# Minibinder variants against a Thermaceae inorganic diphosphatase

Target, inorganic diphosphatase from Thermaceae (possibly a single domain): MRAKMLVEWSLGTAERYSWDGERLVPKEPPWRPEWGLAPVNYGLIPGYHNPADHDTLDAIWAGREPVPVGSWLEGEVLGMIWVSDGDHKIILGHPQNLSDLDLGVLWQWFRKRQPRLASAEEAEAFVRSL

Starting minibinder: SKERERLLRKLKKDIKKVKPYYIRRMGGRASPEAIRLMGKFLKDEADDADIRRFFDLMNEANPYLYGGTPATNKLVSSVFITTVQLILLQ

In silico complex, binder last:
């Protein structure tokens, strides 16, 4: 399965944005210090609504290089970070670049949400259910 | 395939290091089946079903494997990612 994501938060930056349906706007801090620097290029997959957060499906990009906020990335659905509240994060990218993810940092990021790594088959089933 | 052989070789290298860490970290929660499957990778005997079963067992161990040093977290991540890459080739 292929998908496109819009980058809302660039790898290694503190400046997070949110898509409001029309434009990207800076996310106001009261975000916590534990958010820190983005461990990945993070964003959303337009056209899918996740009922768990009343918002668009979230994604992370398997890659080593920062991608500017507002960029579009297209790749394969490679897996999913399953979280206990249902706000799962799709892993998008190229299979050969999966080694660019630091799962230890991601597990610390999601530590309160009981994260698990789900397969591409599970991720595709989740996306299709939306 | 050559990519499958490369990934199996990489996973074998990582398993040499992760096996003692897994045993130490998991203690009484260590899966004998996971340890047996690690042995199959070290002997170049693991098949596609073994790779998929190993992923499931290591994923069950996930809550206990992270939280060591940065180096051990990186090693654990490498094992998971390489296993996923092998499953994607199936």
């Amino acid at each position: 399965m292929r998908a496109k994501m819009l980058v809302e938060w660039s790898l290694g930056t503190a400046e997070r944005y949110s898509w409001d349906g029309e434009r990207l706007v800076p996310k106001e801090p009261p975000w916590r210090p534990e958010w820190g620097l983005a461990p990945v290029n993070y964003g959303l997959i337009p056209g899918y609504h996740n009922p768990a957060d009343h918002d668009t499906l979230d994604a992370i990009w398997a890659g080593r290089e920062p991608v500017p906020v507002g960029s579009w990335l297209e790749g394969e659905v490679l897996g999913m970070i399953w979280v206990s509240d249902g706000d799962h994060k799709i892993i998008l990218g190229h299979p050969q670049n999966l080694s660019d993810l630091d799962l230890g940092v991601l597990w610390q990021w999601f530590r309160k949400r009981q994260p698990r790594l789900a397969s591409a088959e599970e991720a595709e089933a989740f996306v299709r259910s939306l | 395939s050559k990519e499958r052989e490369r990934l199996l070789r990489k996973l074998k290298k990582d398993i040499k290091k992760v096996k003692p860490y897994y045993i130490r970290r998991m203690g009484g929660r260590a899966s004998p089946e996971a340890i047996r499957l690690m042995g199959k990778f070290l002997k170049d005997e693991a098949d596609d079903a073994d790779i998929r079963r190993f992923f499931d067992l290591m994923n069950e161990a996930n809550p206990y494997l992270y939280g060591g040093t940065p180096a051990t977290n990186k090693l654990v991540s490498s094992v998971f990612i390489t296993t996923v890459q092998l499953i994607l080739l199936q």

All structures and outcomes here were computed rather than measured, and real binding may differ.

## The binder's loop and flanking helices

Y66H was worth a look, because it greatly impaired predicted binding. Tyr66, in the loop between binder helices 3 and 4, had rested against target Leu103, Gly104 and Trp107. With histidine there, the binder could not be placed reliably on the target. The smaller, more polar ring was probably a poor cover for this nonpolar patch. The starting design remained the parent sequence, the best so far and the basis for the next round.

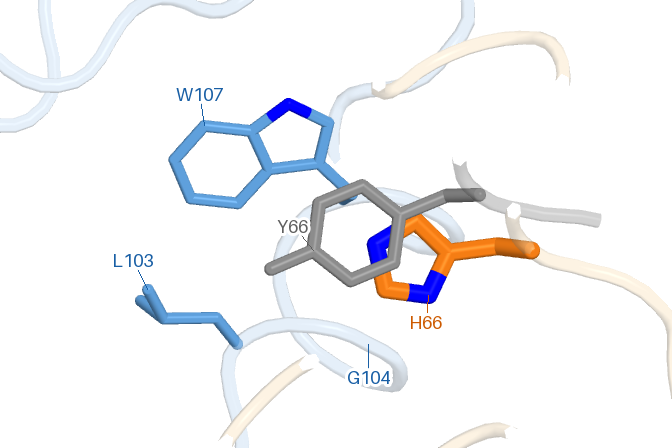
Y66H beside target Leu103, Gly104 and Trp107, with the old side chain in gray, the new one in orange and target residues in blue. Only one of the repeated predictions is pictured each time, with dashes for its possible hydrogen bonds; some don't hold up in repeat predictions, and the text doesn't count them.

The next round considered S77I. Relative to the parent sequence, predicted affinity was sharply lowered. Ser77, on binder helix 4, had touched target Leu103 and hydrogen-bonded to its backbone, whereas the variant had no dependable binding position. Isoleucine cannot make that side-chain bond, and its branched bulk may also have crowded the target.

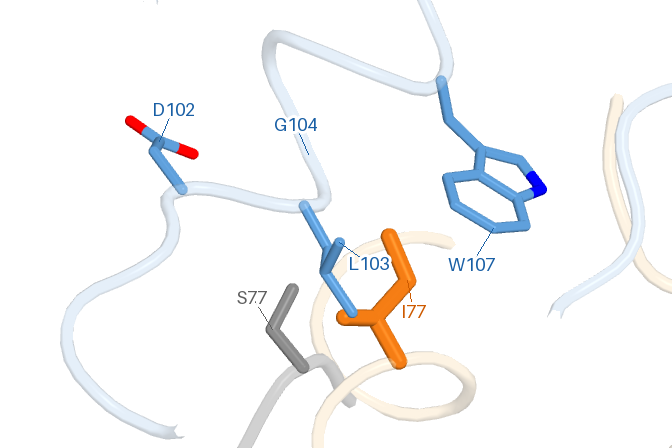
S77I with target Asp102, Leu103, Gly104 and Trp107.

N59F on the target was a probable impairment, and a large one. Asn59, on binder helix 3, had formed a hydrogen bond to the backbone of target Leu117. No convincing complex emerged with phenylalanine, which presumably took away the backbone's polar partner while demanding more room.

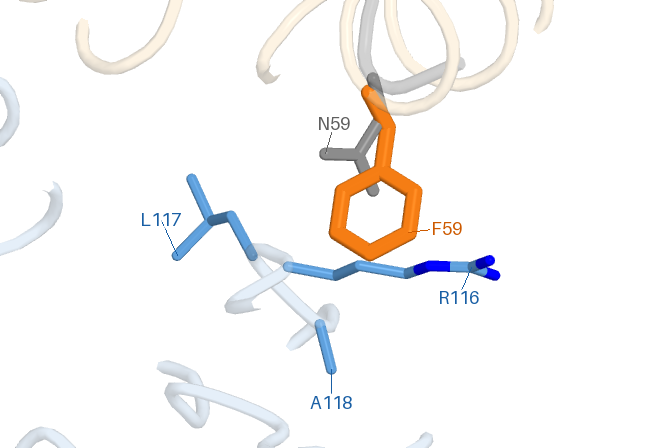
The N59F variant laid onto the earlier design's pose, with target Arg116, Leu117 and Ala118.

## Binder helix 3 opposite target Leu117

In the F55L variant, the binder's modelled hold on the target was much stronger. Phe55 on helix 3 had packed against target Leu117, while leucine only grazed Leu117 and Ser119. New contacts appeared elsewhere: binder Asn62 hydrogen-bonded to the backbone of target Pro115, and binder Ile81 and Val84 met target Leu101 and Leu117, respectively. Removing the bulky ring may have let both helices settle more closely. F55L was carried forward.

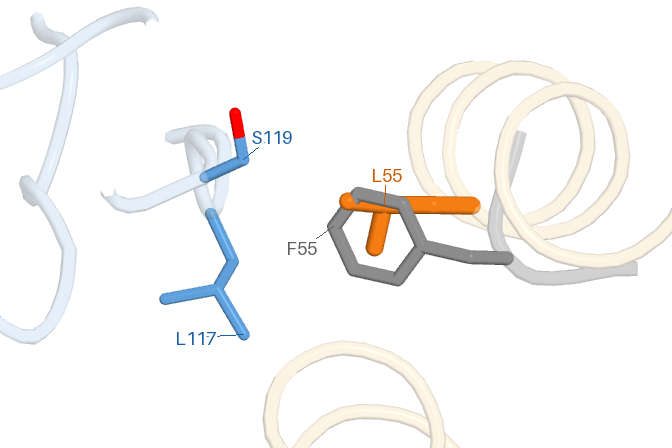
F55L with target Leu117 and Ser119.

L55V merited a look, because it severely weakened computed binding. The light contact of binder Leu55 with target Leu117 and Ser119 gave way to an uncertain placement of the whole binder. Valine is shorter and branches next to the backbone, which suits helices less well, so either reach or helix stability may have suffered.

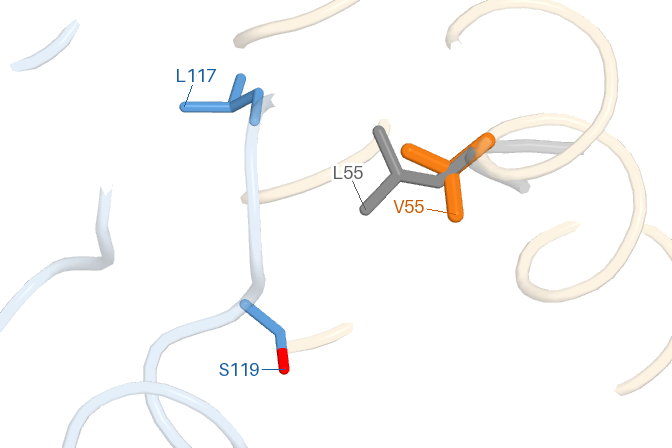
L55V with target Leu117 and Ser119.

With L55M, expected affinity fell far below that of the parent sequence. Methionine is nonpolar and comfortable in helices, yet it too left the binder without a well-defined position. Leucine's slight contact with target Leu117 and Ser119 did not explain such sensitivity, although its particular shape may have mattered.

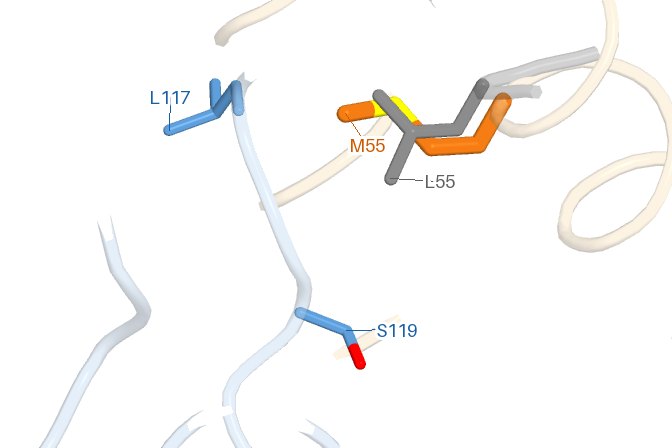
L55M with target Leu117 and Ser119.

## The binder's helices along the target's leucines

S77Q came out as a probable major impairment. On helix 4, glutamine kept serine's packing and backbone hydrogen bond with target Leu103, added a bond to the Leu101 backbone and touched Asp102. Binder Ile87 also reached target Ser119. However, binder Phe80 lost target Leu103, binder Ile81 lost target Leu101, and binder Asp56 came near the like charge of target Glu122. The longer side chain seemed to shift the binder, buying a hydrogen bond at the cost of nonpolar packing.

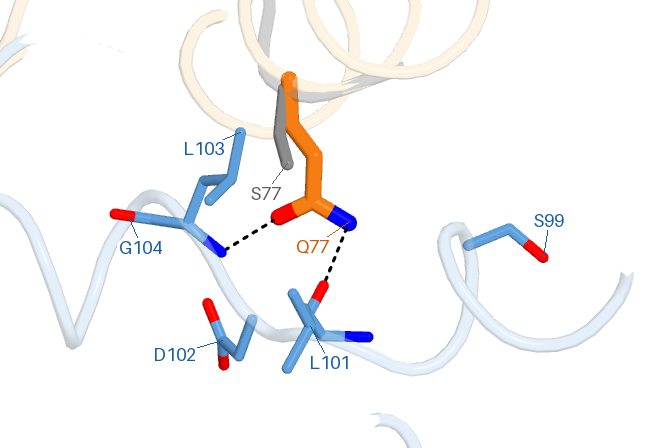
S77Q with target Ser99, Leu101, Asp102, Leu103 and Gly104.

In the I81V variant, the predicted hold on the target was essentially unchanged. Ile81 on binder helix 4 had lain against target Leu98, Ser99, Leu101 and Leu103. Valine, one carbon smaller, retained only Leu98 and Leu103, which apparently sufficed. The parent sequence kept isoleucine.

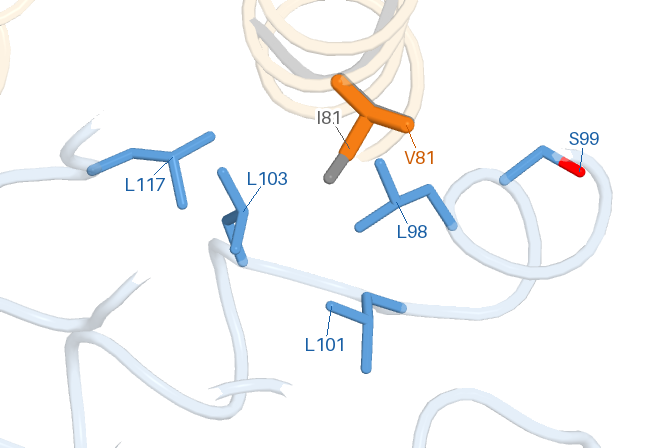
I81V with target Leu98, Ser99, Leu101, Leu103 and Leu117.

L55T deserved a look, because it greatly reduced modelled binding. Where binder Leu55 had brushed target Leu117 and Ser119, threonine yielded no trustworthy arrangement of the two chains. It shares valine's short, branched shape and adds polarity. Taken with phenylalanine, valine and methionine, this suggested a narrow preference for leucine's size and shape.

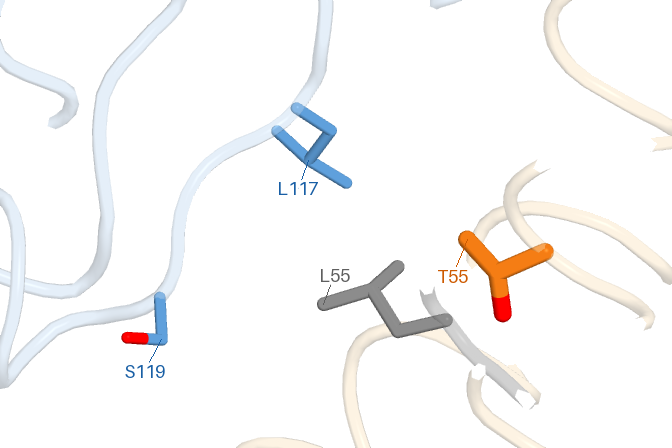
L55T with target Leu117 and Ser119.

## Around target Trp107 and Arg116

Next came Y66F. Relative to the parent sequence, predicted affinity was raised. Phenylalanine in the binder's loop covered target Leu103, Gly104 and Trp107 just as tyrosine had, so the contacts alone did not account for the gain. A large ring without a hydroxyl may have suited this nonpolar patch, consistent with the poor showing of histidine. Y66F joined F55L in the parent sequence.

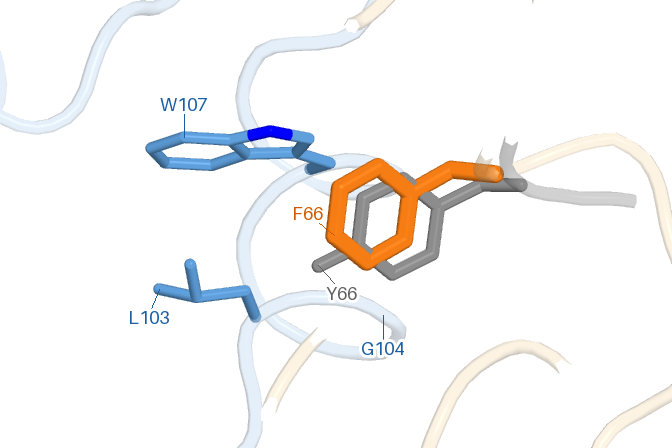
Y66F with target Leu103, Gly104 and Trp107.

N59Q on the target amounted to a probable severe impairment. Binder Asn59 had leaned on target Arg116 and hydrogen-bonded to the Leu117 backbone, but the glutamine variant could not be positioned with any certainty. Glutamine offers the same amide one carbon farther out. Together with N59F, this suggested that the site needed both a polar group and a short reach.

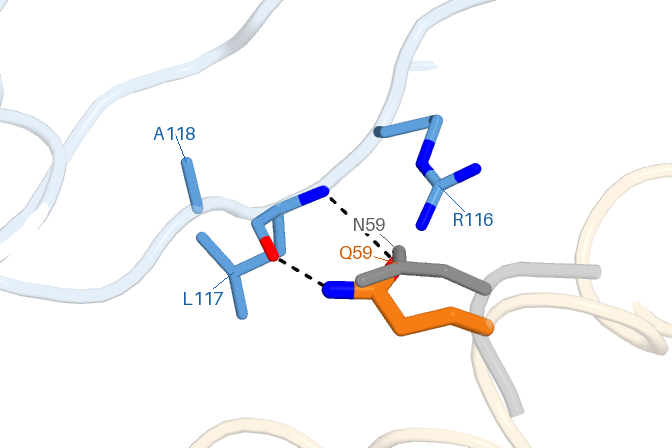
N59Q with target Arg116, Leu117 and Ala118.

In the N62A variant, the binder's computed hold was stronger. Asn62 on helix 3 had packed against target Trp107 and hydrogen-bonded to both that residue and the Pro115 backbone. Alanine kept only the packing, while binder Ile81 picked up contact with target Ser99. The hydrogen bonds may not have repaid the cost of stripping water from the amide, and alanine also favors a helix. The parent sequence became F55L+Y66F+N62A.

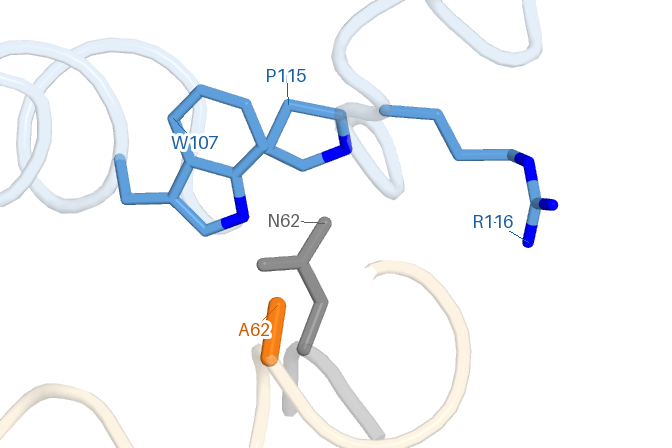
N62A with target Trp107, Pro115 and Arg116.

D56E was worth a look, because it hardly moved predicted binding. Aspartate and glutamate at this position on binder helix 3 both made only glancing contact with target Arg116. The charge was preserved and the added length found no new partner, so the replacement probably altered little. It was not kept.

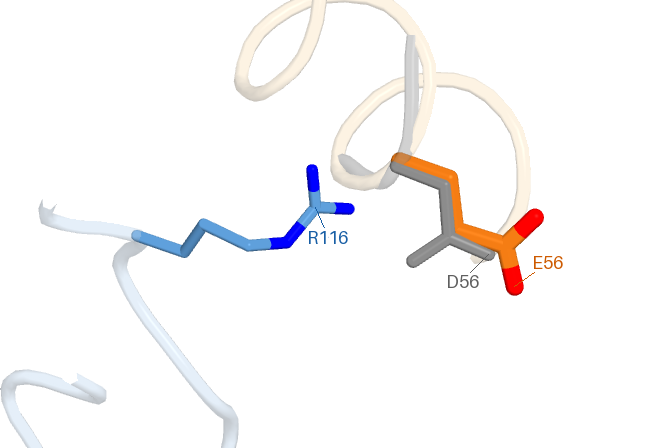
D56E with target Arg116.

## Along binder helix 4

I81V was considered again, now on F55L+Y66F+N62A. Expected affinity was neither appreciably raised nor lowered. Valine kept isoleucine's contacts with target Leu98, Ser99 and Leu103 but lost Leu101, whose backbone gained a hydrogen bond with binder Ser77. The position again seemed to tolerate a slightly smaller nonpolar side chain, and Ile81 stayed.

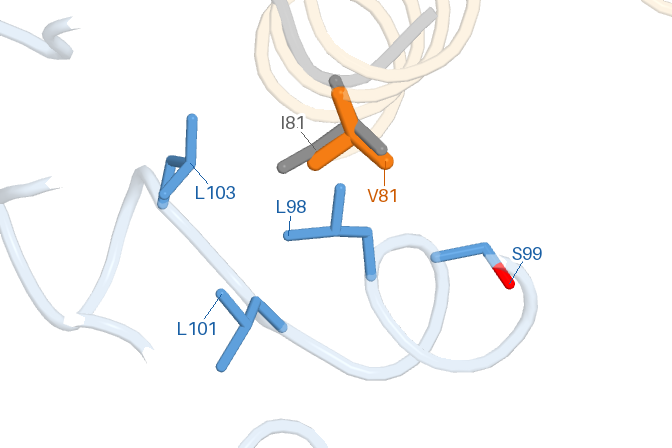
I81V with target Leu98, Ser99, Leu101 and Leu103.

S77N on the target was a probable wash. Asparagine preserved serine's packing and backbone bond with target Leu103 and added a bond to the Leu101 backbone. Binder Asp56 gained a salt bridge with target Arg116, while binder Asn59 stopped packing against target Leu117, and these changes may have cancelled. Set beside isoleucine and glutamine, which were tried on earlier parent sequences, this pointed to a need for a short polar side chain. Ser77 was retained.

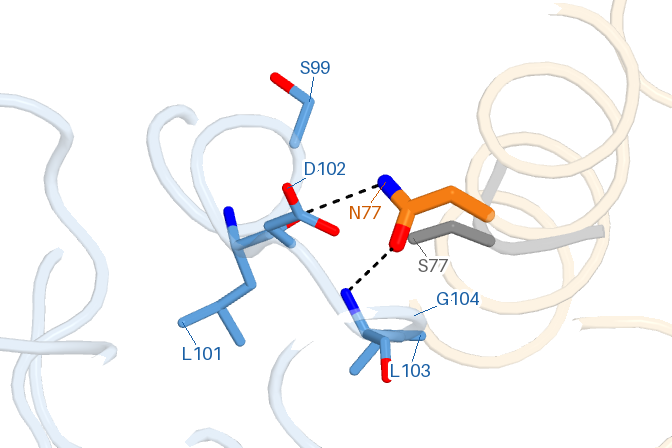
S77N with target Ser99, Leu101, Asp102, Leu103 and Gly104.

In the L88F variant, the modelled hold on the target stayed about the same. Leu88, near the end of binder helix 4, had scarcely reached target Leu78, Pro95 and Ala120. Phenylalanine packed against these and Glu76 as well. The contacts did not explain why the fuller packing brought no benefit, and the replacement was not carried forward.

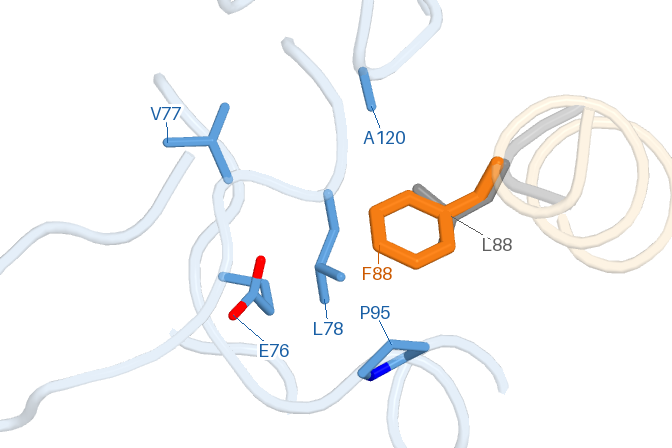
L88F with target Glu76, Val77, Leu78, Pro95 and Ala120.

## The interface as a whole

The best design overall was F55L+Y66F+N62A. It was predicted to bind far better than the starting design, and its interface was modelled with confidence.

Final sequence: SKERERLLRKLKKDIKKVKPYYIRRMGGRASPEAIRLMGKFLKDEADDADIRRFLDLMNEAAPYLFGGTPATNKLVSSVFITTVQLILLQ

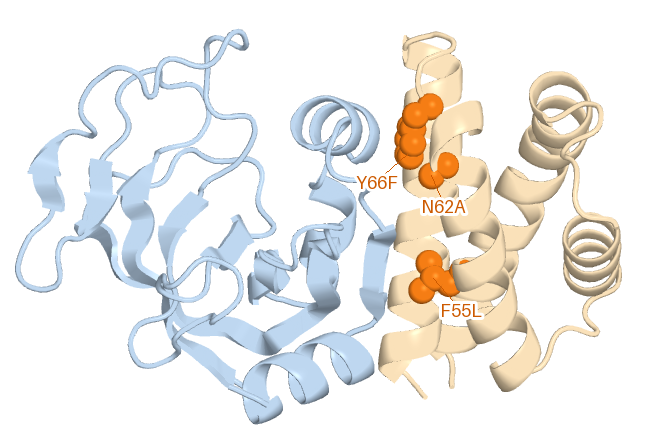
The whole final complex, with the target in pale blue, the binder in pale orange and the side chains of F55L+Y66F+N62A as orange spheres.

The predictions favored a binder that covered the target's Leu98, Leu103, Trp107 and Leu117 with nonpolar side chains. At target Trp107, the best combination was phenylalanine at binder position 66 and a small alanine at 62. On helix 4, binder Phe80 spanned target Leu103 and Leu117, binder Val84 met Leu117, and either isoleucine or valine served at 81. Binder position 55 did best with leucine, despite making little direct contact.

Alongside that packing, the predictions favored short polar side chains bonded to the target's backbone: asparagine at binder position 59 for target Leu117, and serine or asparagine at 77 for target Leu103. Binder Gln85 bonded to the backbone of target Pro95, and binder Arg52 formed a salt bridge with target Glu121. Like Phe80 and Val84, these two were never replaced, so their importance was untested.

The replacements to avoid, according to the predictions, were histidine at binder position 66, glutamine or phenylalanine at 59, isoleucine or glutamine at 77, and phenylalanine, valine, methionine or threonine at 55. Extra hydrogen bonds or a larger contact surface did not by themselves improve predicted binding, and each replacement that did improve it made a side chain smaller.